# Fitting an antibody to a strand-and-loop surface on Yaf9

How do you grip a surface where oily side chains, charged groups and exposed backbone lie side by side? A binder has to cover the greasy parts while finding partners for the polar atoms it takes out of water. That is the problem at this site on the protein AF-9 homolog (Yaf9) of Schizosaccharomyces pombe, and the binder here is an antibody Fv. All structures and outcomes are computed, not measured.

Target sequence: MAPNTRVSKCQISRPILVGNDAKPLTKEEKEKAPTDHTHTWRIFVEGVDGEDISKWVRKVVFKLHDTYNNPTRTIESPPFEVIETGWGEFDIMVRIFFAPEAHEKALTFYHHLKLHPYGPRMEEMKASGGLVESVQYEEIVFNEPFEYTYKLLSQNPIGDGHGLAVESEPDHPFSQQLEQDEADKLDFAIQEVKKTIEMYKQQVQSLQGQKSSTPVE

Starting antibody: VH: QVQLVQSGAEVKKPGASVKVSCKASGYTFTSYYMNWVRQAPGQGLEWIGVINPSGGSTWLDQKFKDRVTITVDKSTSTAYMELSSLRSEDTAVYYCARGEYTIRVGSTYFDYWGQGTLVTVSS VL: EIVLTQSPATLSLSPGERATLSCRASQSVDYSGYSYMNWFQQKPGQPPKLLIHDASNRATGVPSRFSGSGSGTDFTLTISSLEPEDFAVYFCQQYSNWPYTFGGGTKVEIK

H: and L: mark the antibody's heavy and light chains, and residues without a prefix belong to the target. Numbering is sequential along each chain, with no antibody scheme applied.

At the start, H:I103 and H:V105 in CDR-H3 form backbone hydrogen bonds with V141. Antibody aromatics cover M93, F97 and Y110, while L:D54 pairs with K105.

## 1. L:N97D

Q: Can you tell me how binding shifts, if at all, with L:N97D?

A: Predicted binding shifts sharply upward. In CDR-L3, the asparagine only grazes R95. Aspartate is similar in size but negatively charged, and it forms a salt bridge with K63. Its neighbor L:W98 gains hydrogen bonds to K63 and Y110 and rests against T108, so the charge pair probably helps seat the loop. This variant becomes the current lead.

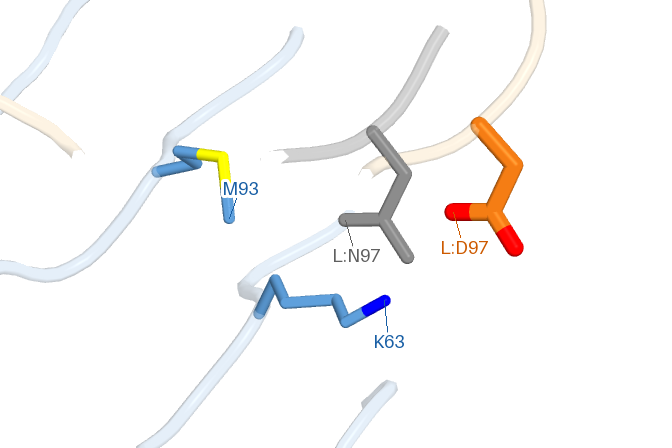
L:N97D beside K63 and M93, with the old side chain gray, the new one orange and target residues blue. Here and below, any dashes link polar atoms that lie close in one sampled model; the text follows the consensus of the predictions, so the two can differ.

## 2. H:E100G, H:T108E and L:D97N

Q: How's binding affected by H:E100G, H:T108E and L:D97N together?

A: Very negatively, in the prediction. Neither CDR-H3 position holds a steady target contact in the current lead, whereas L:D97N removes the charge that pairs with K63. That loss is a plausible contributor, but the variant cannot be placed reliably on the target, and the effects of its changes cannot be separated.

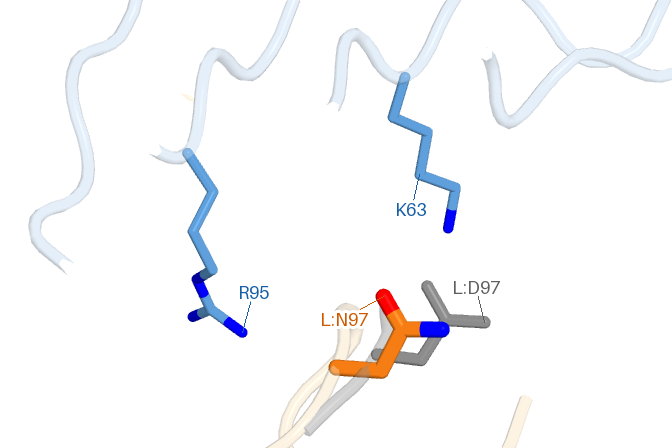
L:D97N with K63 and R95.

## 3. H:T108D

Q: How does H:T108D look for binding?

A: Poor; modelled binding deteriorates greatly. The CDR-H3 threonine has no stable partner, and aspartate only brushes K105. Elsewhere, H:W59 loses its contact with M93, while H:T28 meets F174 and S175. This suggests a shifted pose, though the local contacts don't explain so large a drop.

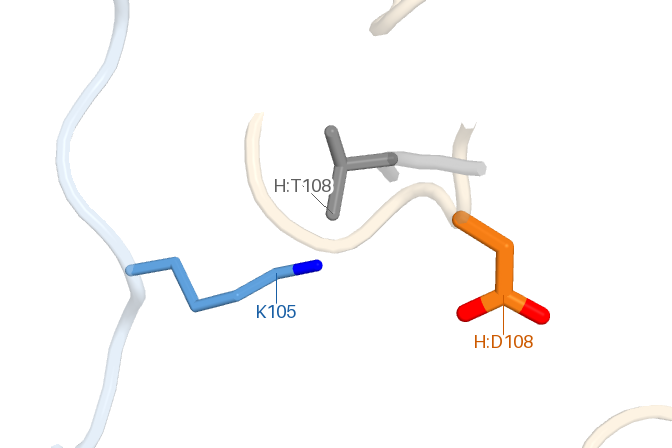
H:T108D with K105.

## 4. H:Q62R

Q: Does binding shift with H:Q62R?

A: It doesn't shift appreciably in the model. This framework glutamine skims H65 and D66, and the longer, positive arginine makes a salt bridge with D66. Contacts also appear around D184, but H:S57 loses its hydrogen bond to the Y110 backbone. Gains and losses may cancel, and the current lead stays.

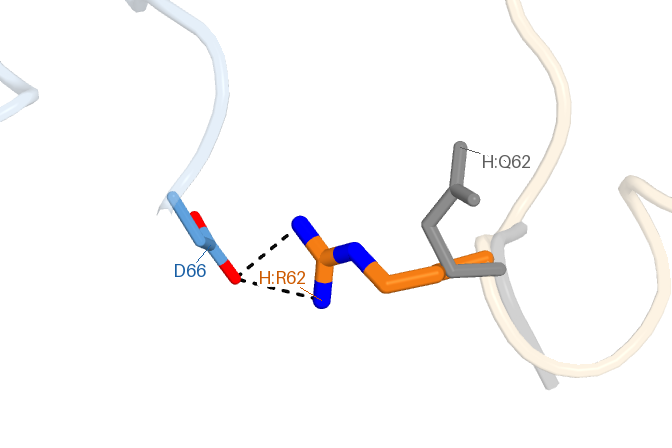
H:Q62R with D66, the old binder laid onto the new pose.

## 5. L:S32N

Q: How's binding affected by L:S32N?

A: Negatively, as computed. The CDR-L1 serine hardly reaches F98, while asparagine hydrogen-bonds to the backbone of A99 and E104 and nestles against P100 and H103. However, the L:D97 bridge to K63 disappears, as does the bond from L:Y100 to Y110. In this background, the local gains seem to cost more valuable contacts.

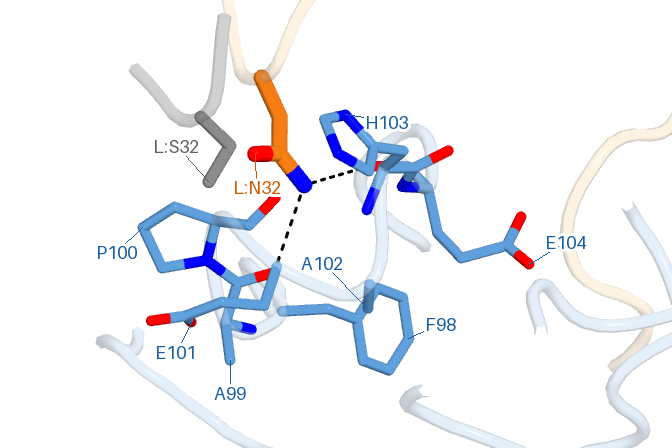
L:S32N with the target stretch from F98 to E104.

## 6. H:R104T and L:G33D

Q: How do H:R104T and L:G33D look for binding?

A: Promising: predicted binding improves. In CDR-H3, an arginine lying against N143 gives way to a compact threonine that lightly touches L107, V141, N143 and F174. In CDR-L1, a glycine with no steady contact becomes an aspartate hydrogen-bonded to H103. The reduced bulk, the new bond or both could be responsible. Both changes join the current lead.

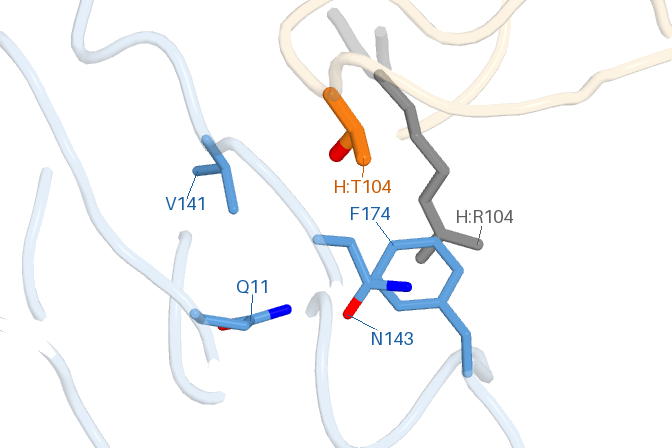
H:R104T with Q11, V141, N143 and F174.

## 7. H:T108D

Q: How does binding shift, if at all, when H:T108D is made in this new lead?

A: Computed binding stays about level. Neither threonine nor aspartate engages the target steadily, although H:T28 picks up contacts with E179. The same change was very costly in variant 3, so its effect appears to depend on the surrounding sequence. It is not kept.

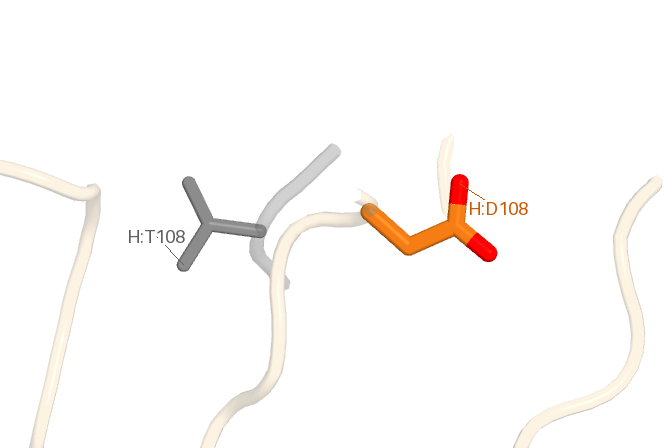
H:T108D, with no target residue close enough to draw.

## 8. H:S54N, H:T108D and L:S32N

Q: How's binding affected by H:S54N, H:T108D and L:S32N?

A: It isn't, really, according to the model. Both heavy-chain positions go from idle to engaged: H:N54 in CDR-H2 leans on Q177 and L178, and H:D108 forms a salt bridge and a backbone hydrogen bond with K105. L:N32 sits more firmly against P100 than serine does. The contacts don't explain why nothing is gained, and the current lead stands.

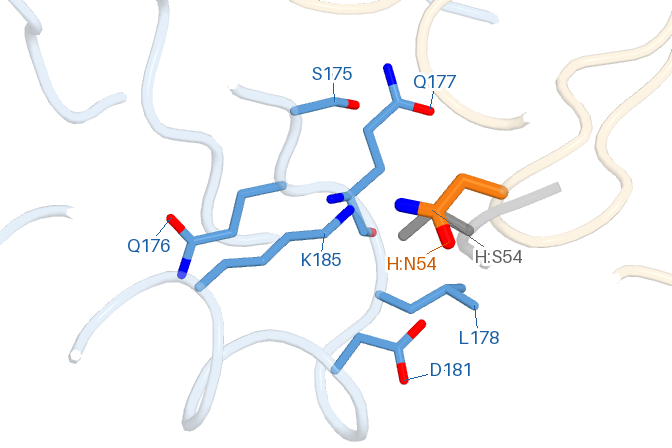
H:S54N with nearby target residues, including Q177 and L178.

## 9. H:S107W

Q: How does H:S107W look for binding?

A: Unremarkable, with predicted binding essentially unchanged. The CDR-H3 serine just reaches K105. Tryptophan lies against that lysine and hydrogen-bonds to the H103 backbone. There seems to be room for a large ring but little reward, so serine stays.

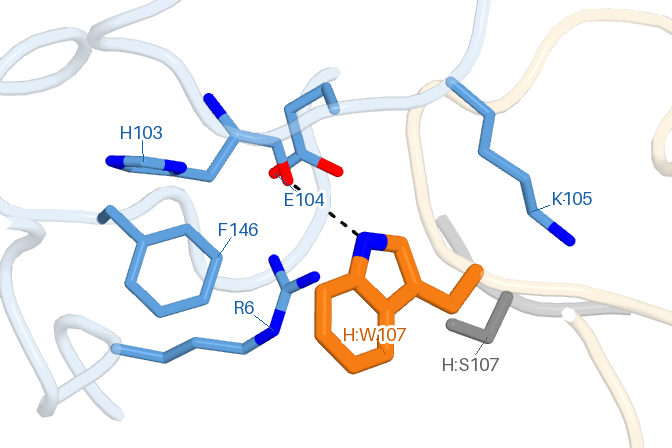
H:S107W with nearby target residues, including H103, E104 and K105.

## 10. H:Q62R and L:S32N

Q: Could you tell me how binding shifts with H:Q62R and L:S32N combined?

A: It hardly moves in the prediction. Arginine again bridges to D66, where glutamine has no steady contact in the current lead. Asparagine firms up serine's faint touch on P100 and bonds to the F98 backbone. These polar contacts may only repay the cost of shedding water, and neither change is adopted.

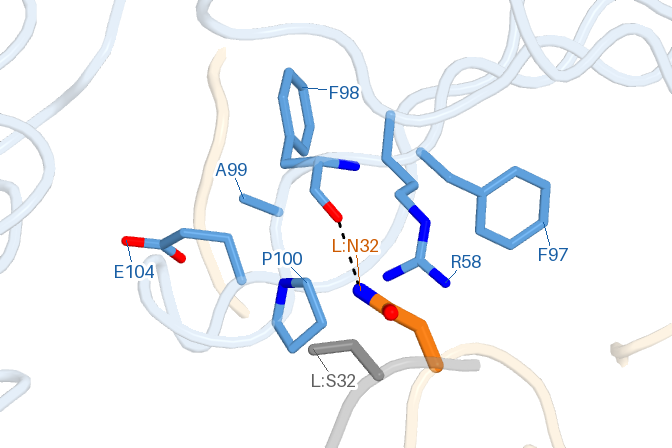
L:S32N with nearby target residues, including F98 and P100.

## 11. H:G55R

Q: How's binding affected by H:G55R?

A: Positively, though the predicted gain is slight. This CDR-H2 glycine has no side chain to offer. Arginine extends along Q136, hydrogen-bonds to the Y137 backbone and forms a salt bridge with E138. Its reach and positive charge probably suit this acidic strand, and it enters the current lead.

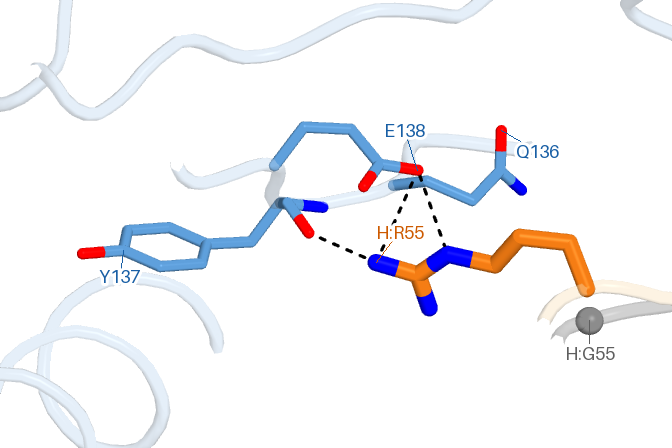
H:G55R with Q136, Y137 and E138.

## 12. H:T108D, L:D30E and L:S32N

Q: How do H:T108D, L:D30E and L:S32N look for binding?

A: Unremarkable, with modelled binding about the same. H:D108 gains only a glancing contact with K105, neither acid at L:30 engages the target, and L:N32 trades a light touch on P100 for light touches on R58 and F98. Hydrogen bonds from L:D33 to H103 and L:Y95 to K105 vanish, perhaps offset by new ones from H:T28 to E179 and H:S31 to S175. Nothing carries forward.

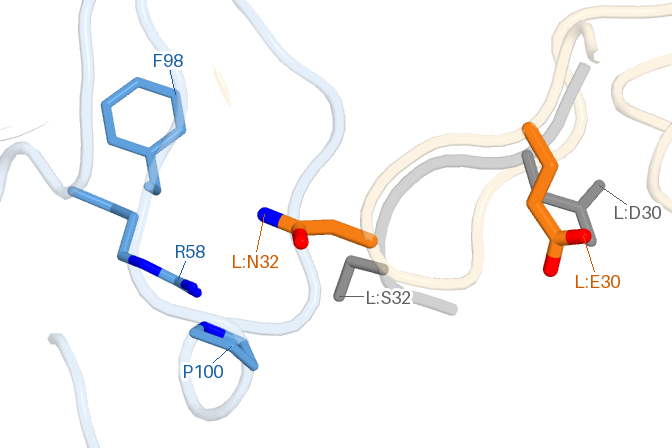
L:S32N and L:D30E with R58, F98 and P100.

## 13. H:S57I, H:T58N and H:V105I

Q: Does binding shift with H:S57I, H:T58N and H:V105I?

A: No real shift is predicted. In CDR-H2, H:I57 still touches Y110 but lacks the hydroxyl that bonds to its backbone, and H:N58 remains as marginal near D91 as threonine. In CDR-H3, H:I105 keeps valine's contacts and adds L107. Extra hydrophobic contact may balance the lost bond, and the current lead is retained.

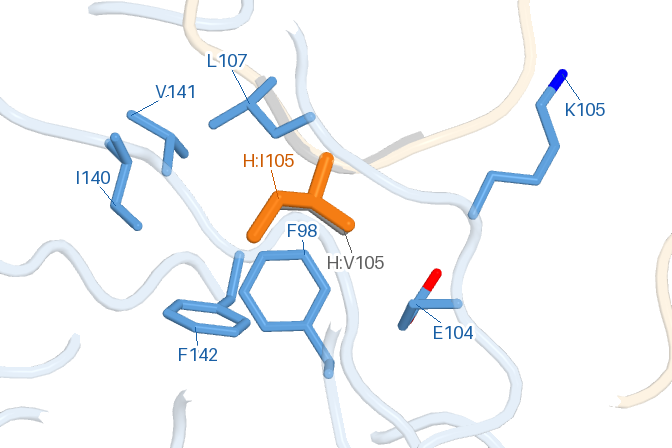
H:V105I with nearby target residues, including F98, L107, V141 and F142.

## 14. H:S57F, H:E100W and H:Y109E

Q: How's binding affected by H:S57F, H:E100W and H:Y109E?

A: Negatively, the model says. H:F57 spreads across Y110, H111, H112 and Q136 but gives up serine's bond to the target backbone. H:W100 presses on T108, which glutamate only grazes. H:Y109 lies against K105, and its replacement loses that contact despite a complementary charge. These losses may outweigh the gains, which include H:T28 bonding to Q176, but no single change can be blamed.

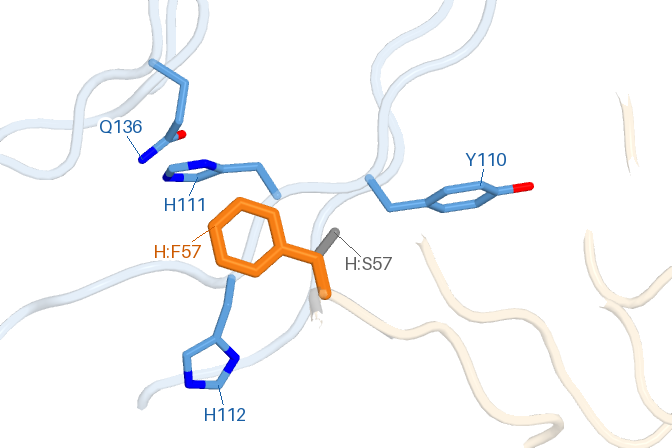
H:S57F with Y110, H111, H112 and Q136.

## What this target wants

The best design overall is variant 11, which carries L:N97D, H:R104T, L:G33D and H:G55R. It is predicted to bind far better than the start, with a confidently modelled interface.

Final antibody: VH: QVQLVQSGAEVKKPGASVKVSCKASGYTFTSYYMNWVRQAPGQGLEWIGVINPSRGSTWLDQKFKDRVTITVDKSTSTAYMELSSLRSEDTAVYYCARGEYTITVGSTYFDYWGQGTLVTVSS VL: EIVLTQSPATLSLSPGERATLSCRASQSVDYSDYSYMNWFQQKPGQPPKLLIHDASNRATGVPSRFSGSGSGTDFTLTISSLEPEDFAVYFCQQYSDWPYTFGGGTKVEIK

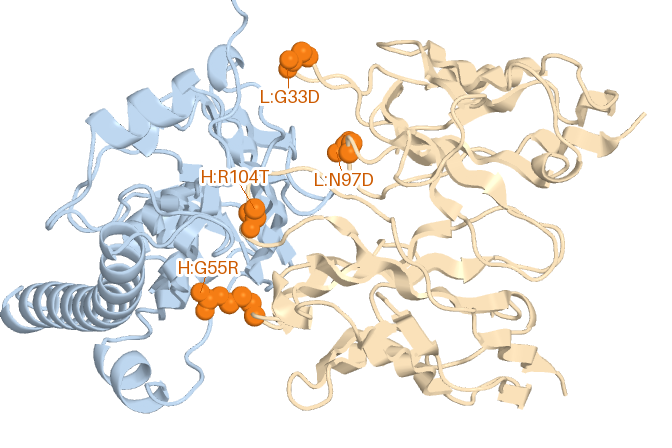
The final complex, with the target pale blue, the binder pale orange and side chains that differ from the start as orange spheres.

Above all, the predictions favor aspartate at L:97, facing K63, beside the tryptophan at L:98 that covers M93 and Y110. Arginine at H:55, reaching E138, adds a little. Threonine at H:104 and aspartate at L:33 are favored as a pair.

The favored interface also retains backbone pairing from H:I103 and H:V105 to V141, with a branched hydrophobic side chain at H:105 against F98 and F142. Aromatics at H:33 and H:59 and a small hydrogen-bonding serine at H:57 meet Y110, while L:D54 and nearby tyrosines surround K105. Most of these roles are inferred from the structure alone.

The predictions argue against trading away the K63 salt bridge, or combining bulky rings at H:57 and H:100 with the loss of H:Y109. Variants with an acid at H:108 or asparagine at L:32 are neutral at best. Added contacts often bring no predicted gain, so judge each change by what happens across the whole interface.